User: What is the target?

Model: It is subunit I of NAD(P)H-quinone oxidoreductase, annotated as chloroplastic though listed as bacterial. The sequence may cover just one domain.

User: The target sequence is MTEKVAEKVNIVINQKWCKKCGICAFFCPTNVLELDAKNGVMVKDLSACIKCKLCELRCPDFAIEVIVEGDERENTGS

The starting antibody Fv is VH: QVQLVQSGGGLVQPGGSLRVSCAASGFTDYINVIDWVRQAPGKGFEWVGRSIYYDGYDTTEYAASVRGRFTISRHTSEDLLYLELNTVKTEDTAVYFCARLSRLEAGSKRSGPAIDIWGQGTMVTVSS VL: DIQMTQSPSSVSASVGDRVIITCRASQGVYRNLAWYQQKPGRAPRLLIYDASTLYSGVPSRFSGRGSGTEFTLTINSLQPEDFATYYCQQLFGTPYTFGGGTKVEIK

Predicted starting complex, target first:
Amino acid sequence: MTEKVAEKVNIVINQKWCKKCGICAFFCPTNVLELDAKNGVMVKDLSACIKCKLCELRCPDFAIEVIVEGDERENTGS
Amino acid sequence: QVQLVQSGGGLVQPGGSLRVSCAASGFTDYINVIDWVRQAPGKGFEWVGRSIYYDGYDTTEYAASVRGRFTISRHTSEDLLYLELNTVKTEDTAVYFCARLSRLEAGSKRSGPAIDIWGQGTMVTVSS
Amino acid sequence: DIQMTQSPSSVSASVGDRVIITCRASQGVYRNLAWYQQKPGRAPRLLIYDASTLYSGVPSRFSGRGSGTEFTLTINSLQPEDFATYYCQQLFGTPYTFGGGTKVEIK
Repeated sequence: MTEKVAEKVNIVINQKWCKKCGICAFFCPTNVLELDAKNGVMVKDLSACIKCKLCELRCPDFAIEVIVEGDERENTGS
Repeated sequence: QVQLVQSGGGLVQPGGSLRVSCAASGFTDYINVIDWVRQAPGKGFEWVGRSIYYDGYDTTEYAASVRGRFTISRHTSEDLLYLELNTVKTEDTAVYFCARLSRLEAGSKRSGPAIDIWGQGTMVTVSS
Repeated sequence: DIQMTQSPSSVSASVGDRVIITCRASQGVYRNLAWYQQKPGRAPRLLIYDASTLYSGVPSRFSGRGSGTEFTLTINSLQPEDFATYYCQQLFGTPYTFGGGTKVEIK
């Protein structure tokens, strides 16, 4: 039996589009993201991500994406 | 040191309009998040909306109960915020607070957000 | 919207008593919960954030516990200045909803 451990998650930040506003980090409920004054938005603790995608929804510049591997396999008929 | 000083408010007839002001001073954070929260007489609190200010840009959100009727805006700079109540109803009667949302320290880590600074409140009465 | 259910709605207690106030969320809010104190005619003040962290200047007789959907505020050894109404607020998802409040009355 293959263990269904945690769904893998990756957070991709397009630094070209990101205006470094810090909104995503400010509102992340489990402190996955941090705005560093020098480096911009960074993933500081990916293991804390709860896959809520609120950062993606809140970004006014569409610069951040939450990719959850396994969610797509739950689609029926595809 | 952050301070929120409110002004405006008062009596308005149903269908009318009113402005509440919130003068914010002492902000040093990279983004400036102000929530509007109301409390009907003798009742609990209802979140009304939010202004997120960053580098000359202001992003707003609204509760469903006021969306399309209320407008949150900032004047000339991030120091003065407005809540404009339009097409008011008697159920809009409340004390309106502006409130700073902040991420506070929890040991060596930042916590989730909380309201740490409240304005003094402004009474809005909607009555025929 | 996330509903916050607070109990009891009121409590009468004596100075020195232990008071426990409960707040329940309709869905998990992790530790994103704050407690506020409001005295009549005043703006609220923050007591507890992140479910259990005491805000600066708040007496240590206040404590918070919980995560997910169940949270408590405890006042150990109630003092005369603790006569007030207490509210929880979830800060996980917009709108950031509040509990209905608990009025603490001194006997």

Where is the site?

Model: It centres on the target's helical Ile23, Phe26 and Phe27, with Pro29, Asn31, Ile50 and Arg58 nearby. All structures and outcomes here are computed predictions, with no assay behind them. H: and L: mark the antibody's heavy and light chains, each numbered sequentially, and unprefixed residues belong to the target.

User: L:Thr94, in CDR-L3, has no lasting contact with the target. Does L:T94D weaken the interaction?

Model: No, the predicted interaction tightens. The aspartate forms a salt bridge with Arg58, as does the framework's H:Glu61, so charge pairing probably explains the gain. H:Arg110 also gains hydrogen bonds to the backbone of Ala25 and Leu33. This mutant becomes the baseline.

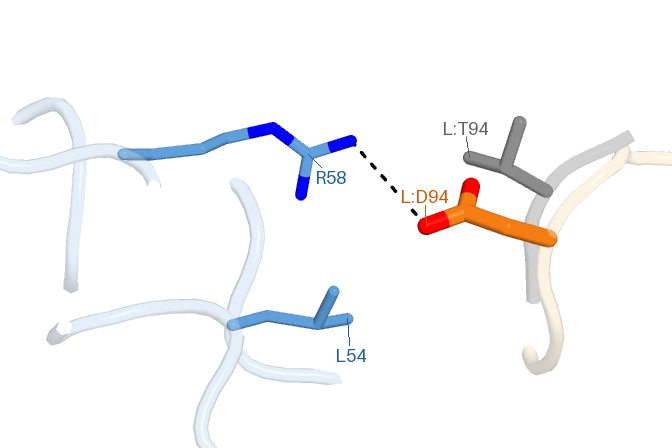
L:T94D near target Leu54 and Arg58, with the old binder laid onto the new pose, the old side chain gray, the new one orange and target residues blue. In every panel, a dashed line is a polar contact in that particular model; the text counts only contacts that most of the models share.

User: H:Ser102, in CDR-H3, only grazes Phe26. Rate H:S102T: helps, hurts, or neutral?

Model: Neutral, as modelled. Threonine grazes the ring too, so its extra methyl group seems to add little. The baseline stays.

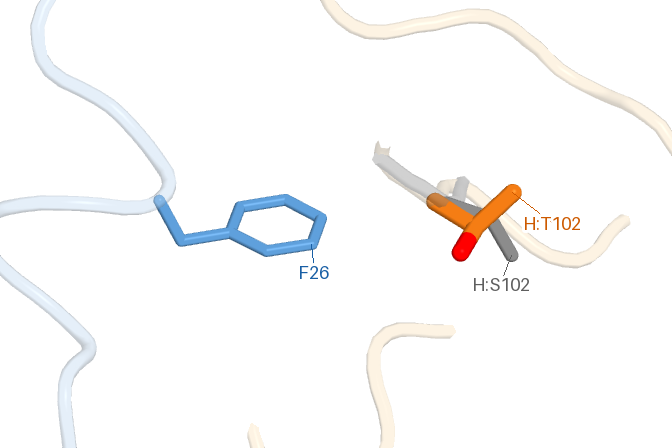
H:S102T beside target Phe26.

User: Its neighbour H:Leu101 rests against Phe26. Could H:L101M cost the binder some of its grip?

Model: No, the predicted grip stays about as before. Methionine keeps that contact, suggesting that another nonpolar side chain of similar size can serve, although H:Arg103 and H:Arg110 lose some hydrogen bonds. Leucine remains.

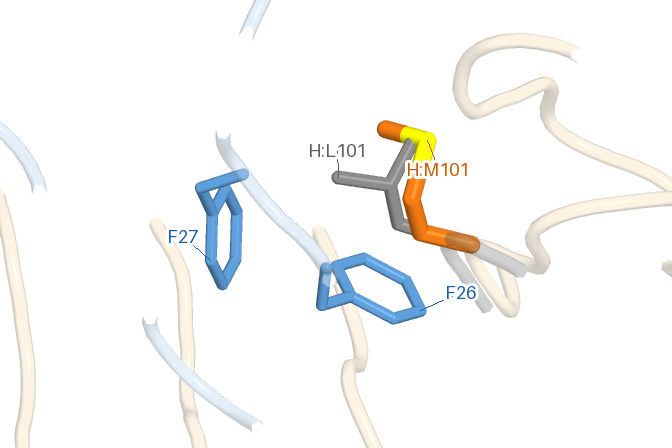
H:L101M with target Phe26 and Phe27.

User: H:Ser102 brushes Phe26, and L:Tyr96 in CDR-L3 brushes Phe27. Does H:S102V + L:Y96R weaken the interaction?

Model: Yes, it weakens the modelled interaction. Both replacements still touch those rings only lightly. A positive charge beside Phe27 may be unwelcome, or valine may suit the loop poorly, but this mutant cannot separate the effects. Neither is kept.

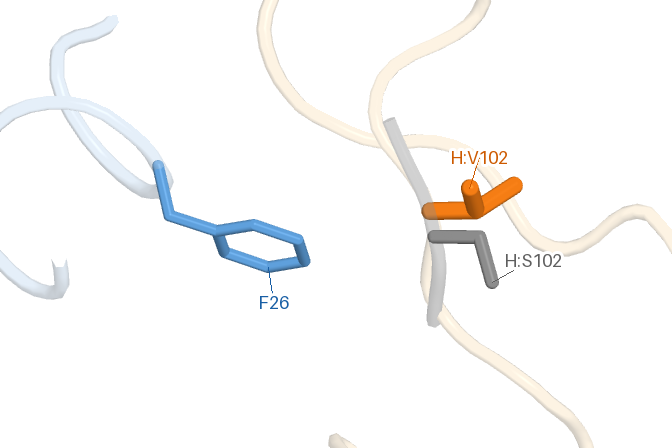
H:S102V, from the double mutant, beside target Phe26.

User: H:Arg50, in CDR-H2, lies against Phe27 but close to the like charge of Arg58. How does H:R50Y rate?

Model: It hurts the predicted binding badly. Tyrosine makes no sustained target contact, and the bridge from H:Glu61 to Arg58 disappears. Arginine's long reach to Phe27 apparently outweighs any repulsion, so it stays.

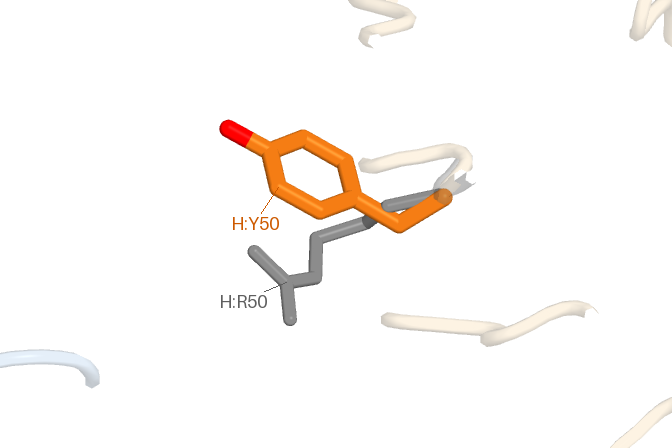
H:R50Y, with the old binder laid onto the new pose and no target residue near enough to draw.

User: H:Ile31, in CDR-H1, touches Cys21, Ile23 and Phe26. Could H:I31L loosen the grip?

Model: No, the computed grip tightens. Leucine keeps Ile23 and Phe26 while letting go of Cys21, so the contacts alone do not explain the gain. Branching farther from the backbone may fit this nonpolar surface better. H:I31L joins L:T94D in the baseline.

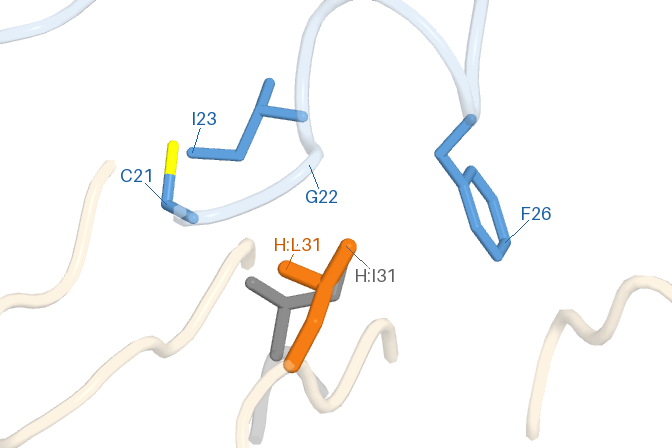
H:I31L among target Cys21, Gly22, Ile23 and Phe26.

User: L:Asp94 pairs with Arg58. Does L:D94L weaken the interaction?

Model: Yes, the predicted interaction is much weaker. Leucine is similar in size but uncharged, and merely skims Arg58. Since aspartate also beats threonine here, the negative charge is probably what matters. It is retained.

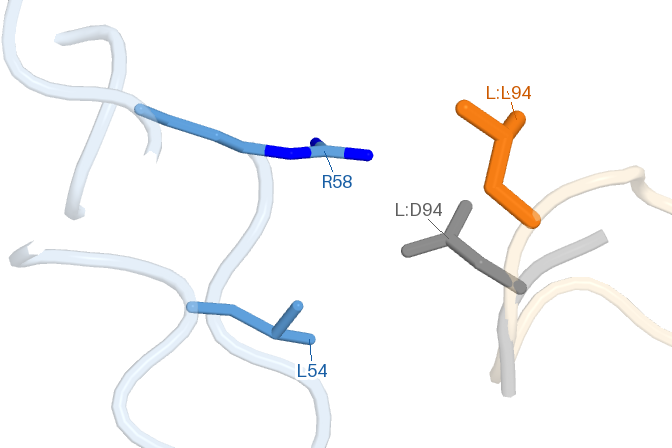
L:D94L near target Leu54 and Arg58.

User: H:Arg110, in CDR-H3, now leans on Asn31. Does H:R110T help, hurt, or make no difference?

Model: It is predicted to be neutral. The shorter threonine hardly reaches Asn31, which suggests that the arginine contact contributes little. The baseline is unchanged.

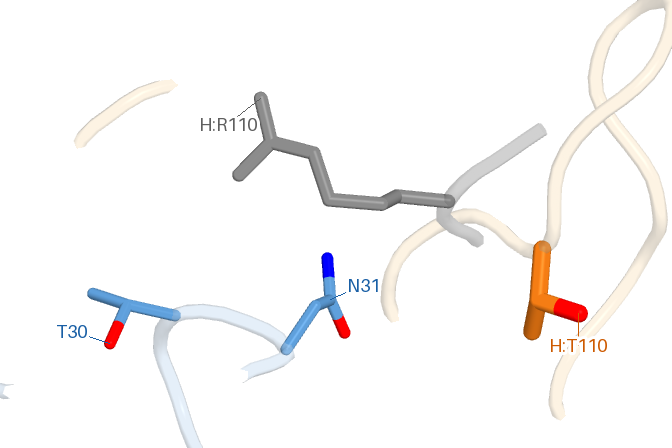
H:R110T near target Thr30 and Asn31.

User: L:Asn32, in CDR-L1, hydrogen-bonds to the backbone of Pro29. Could L:N32Y cost some grip?

Model: Yes, the modelled grip loosens. Tyrosine lies against Pro29 and hydrogen-bonds to Asn31, but gives up the backbone bond. A compact, well-placed donor seems worth more than these new contacts, and asparagine stays.

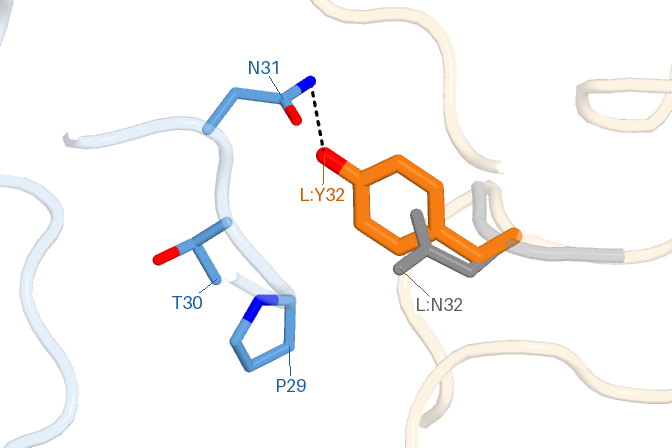
L:N32Y with target Pro29, Thr30 and Asn31.

User: H:Tyr57, in CDR-H2, makes no persistent target contact. Does H:Y57G weaken the interaction?

Model: No, the computed interaction is essentially unaffected. Glycine makes no contact either, while nearby H:Tyr54 trades its hydrogen bond to the Lys19 backbone for contact with Ile23 and Pro60. The ring at H:57 looks dispensable, but the baseline stands.

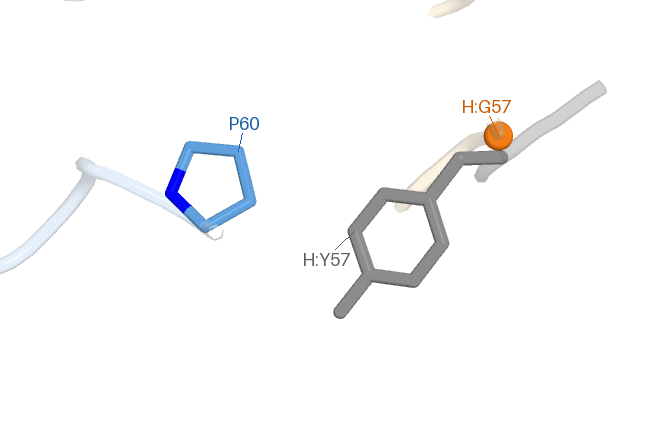
H:Y57G near target Pro60.

User: H:Val33, in CDR-H1, sits against both Phe26 and Phe27. How would you rate H:V33S?

Model: It hurts, with a large drop in predicted binding. Serine keeps Phe26 but loses Phe27, and H:Leu101 reaching that ring does not compensate. A small polar group is probably a poor partner for this aromatic patch. Valine is kept.

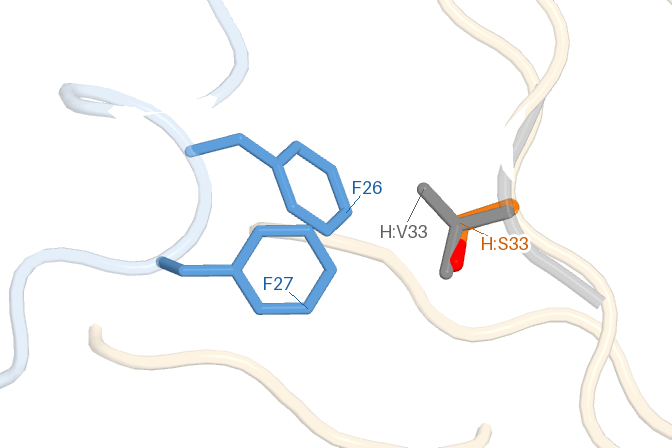
H:V33S beside target Phe26 and Phe27.

User: L:Tyr96 has only that light touch on Phe27. Could L:Y96L alone cost any grip?

Model: Yes, the grip is expected to loosen. Leucine falls out of contact with the target. So faint a contact hardly explains the loss, and tyrosine may also support the surrounding loops. That would fit the weaker prediction for the mutant carrying L:Y96R too. Tyrosine stays.

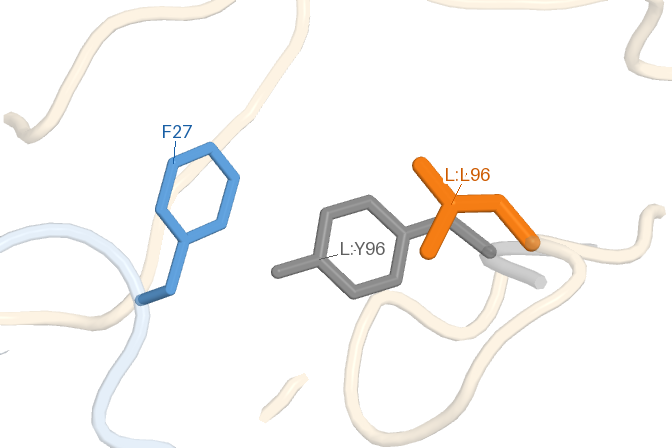
L:Y96L near target Phe27.

User: H:Arg103, in CDR-H3, lies along Phe26 and hydrogen-bonds to Asn31 and the backbone of Phe26 and Cys28. Does H:R103Y weaken the interaction?

Model: Yes, it weakens the predicted interaction. Tyrosine preserves the packing with Phe26 but none of the hydrogen bonds. Arginine's guanidinium group can donate to several carbonyls at once, which a lone hydroxyl cannot, and that is the likely difference. The substitution is dropped.

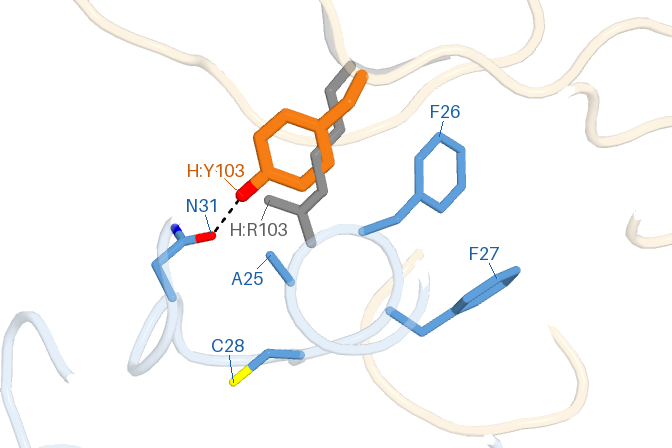
H:R103Y with target Ala25, Phe26, Phe27, Cys28 and Asn31.

User: H:Ile52, in CDR-H2, nestles against Ile23 and Phe27. Rate H:I52V: helps, hurts, or neutral?

Model: Neutral in the prediction. Valine reaches both residues, so isoleucine's extra carbon appears unnecessary. The baseline keeps isoleucine.

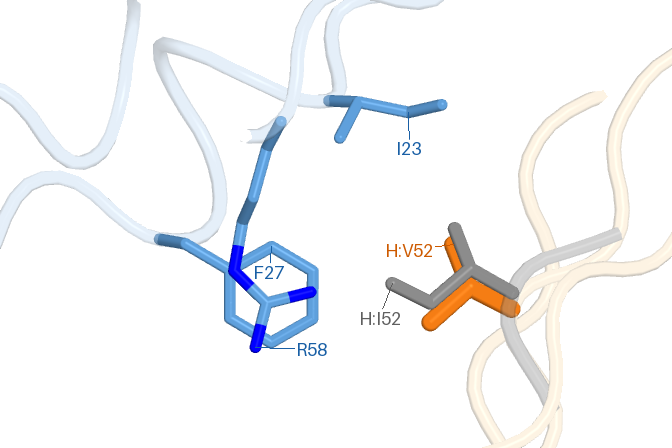
H:I52V near target Ile23, Phe27 and Arg58.

User: L:Phe92, in CDR-L3, covers Pro29 and Ile50. Could L:F92W cost the binder some grip?

Model: Yes, the computed grip loosens. Tryptophan meets the same residues, so the contacts offer no clear explanation. Its larger double ring may fit less comfortably. Phenylalanine remains.

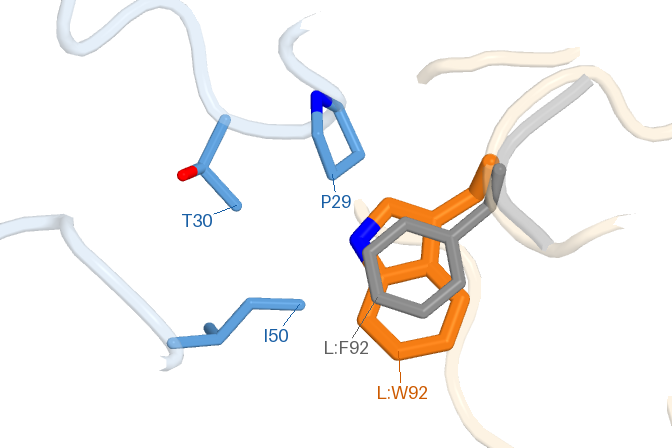
L:F92W with target Pro29, Thr30 and Ile50.

User: At that same position against Pro29 and Ile50, does L:F92Y weaken the interaction?

Model: No, the modelled interaction is much the same. Tyrosine keeps both contacts, consistent with a spot that suits a single ring and tolerates a hydroxyl. The baseline holds.

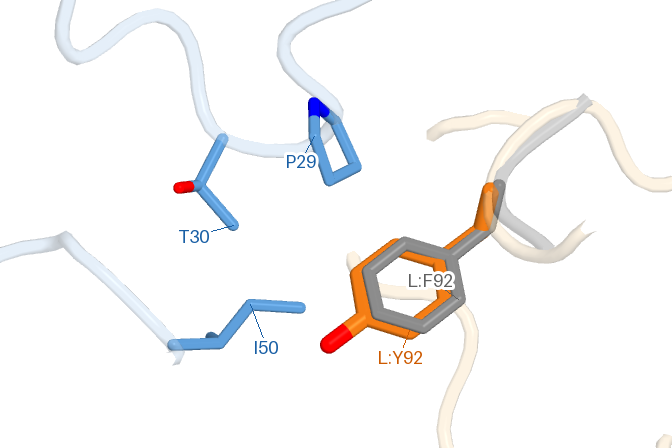
L:F92Y with target Pro29, Thr30 and Ile50.

User: H:Ile52 touches Ile23 and Phe27, and H:Leu101 touches Phe26. How does H:I52V + H:L101E rate?

Model: It hurts the predicted binding severely. Both replacements keep their partners, but the binder shifts on the target. H:Val33 loses Phe27, H:Glu61 loses its salt bridge, and L:Asn32 loses its bond to Pro29. Since H:I52V alone is neutral, glutamate is the likely cause: placing a charge against Phe26 is probably costly where leucine and methionine both fit. Neither is adopted.

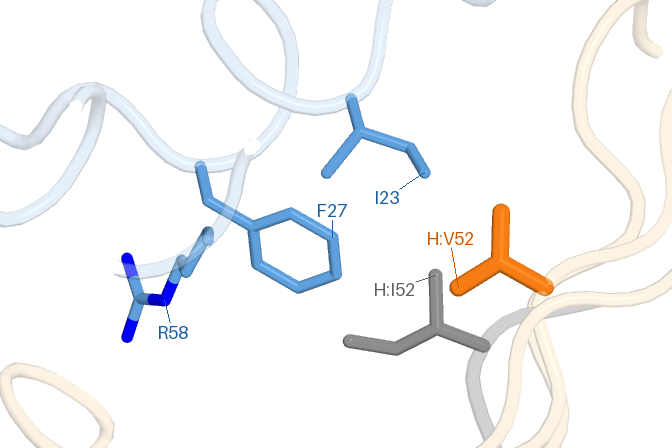
H:I52V, from the double mutant, near target Ile23, Phe27 and Arg58.

User: H:Lys109 and H:Pro113, both in CDR-H3, lack stable contacts with the target. Could H:K109G + H:P113L cost some grip?

Model: No, the predicted grip tightens. The glycine backbone hydrogen-bonds to Lys44, and leucine settles against Phe26. H:Ser111 gains hydrogen bonds to Asn31, while H:Arg103 and H:Arg110 let go of that residue. Adding glycine and removing proline may free the loop to fit more closely, though neither substitution can be credited alone. Both enter the baseline.

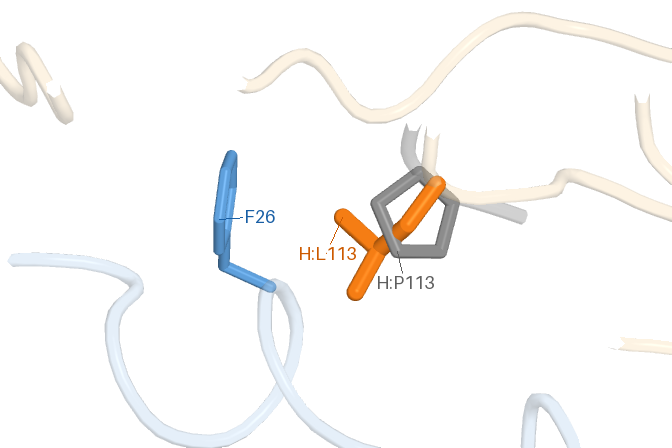
H:P113L, from the double mutant, beside target Phe26.

User: Which design comes out best overall?

Model: The one carrying L:T94D + H:I31L + H:K109G + H:P113L. It is predicted to bind far better than the starting antibody, with a confidently modelled interface.

Its sequence is VH: QVQLVQSGGGLVQPGGSLRVSCAASGFTDYLNVIDWVRQAPGKGFEWVGRSIYYDGYDTTEYAASVRGRFTISRHTSEDLLYLELNTVKTEDTAVYFCARLSRLEAGSGRSGLAIDIWGQGTMVTVSS VL: DIQMTQSPSSVSASVGDRVIITCRASQGVYRNLAWYQQKPGRAPRLLIYDASTLYSGVPSRFSGRGSGTEFTLTINSLQPEDFATYYCQQLFGDPYTFGGGTKVEIK

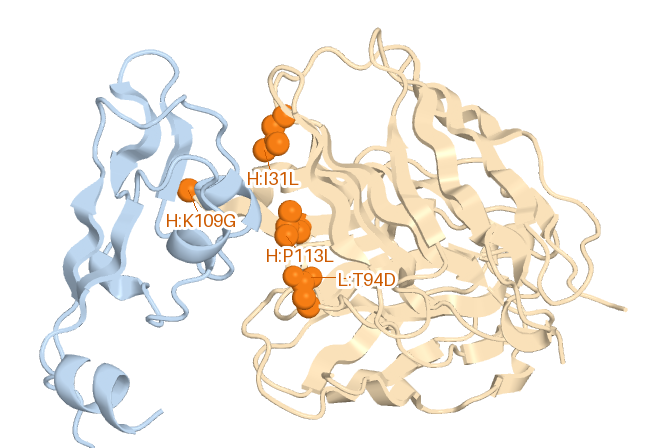
The whole final complex, with the target pale blue, the binder pale orange and side chains that differ from the start as orange spheres.

User: What does this target want from a binder?

Model: The predictions favor nonpolar cover over Ile23, Phe26 and Phe27. That means leucine at H:31, valine at H:33, isoleucine or valine at H:52, and leucine or methionine at H:101. Leucine at H:113 adds to that cover, with support only in combination with glycine at H:109. H:Arg50 and L:Tyr96 are worth keeping beside Phe27, while Pro29 and Ile50 suit phenylalanine or tyrosine at L:92.

Around this core, the predictions favor well-placed polar groups: aspartate at L:94, joined by H:Glu61, to pair with Arg58, and H:Arg103 and L:Asn32 to hydrogen-bond with the target's backbone. H:57, H:102 and H:110 each tolerate the single substitution tried there.

They argue against serine at H:33 or a negative charge at H:101, against an uncharged residue at L:94, against tryptophan at L:92, and against putting tyrosine in place of H:Arg50, H:Arg103 or L:Asn32.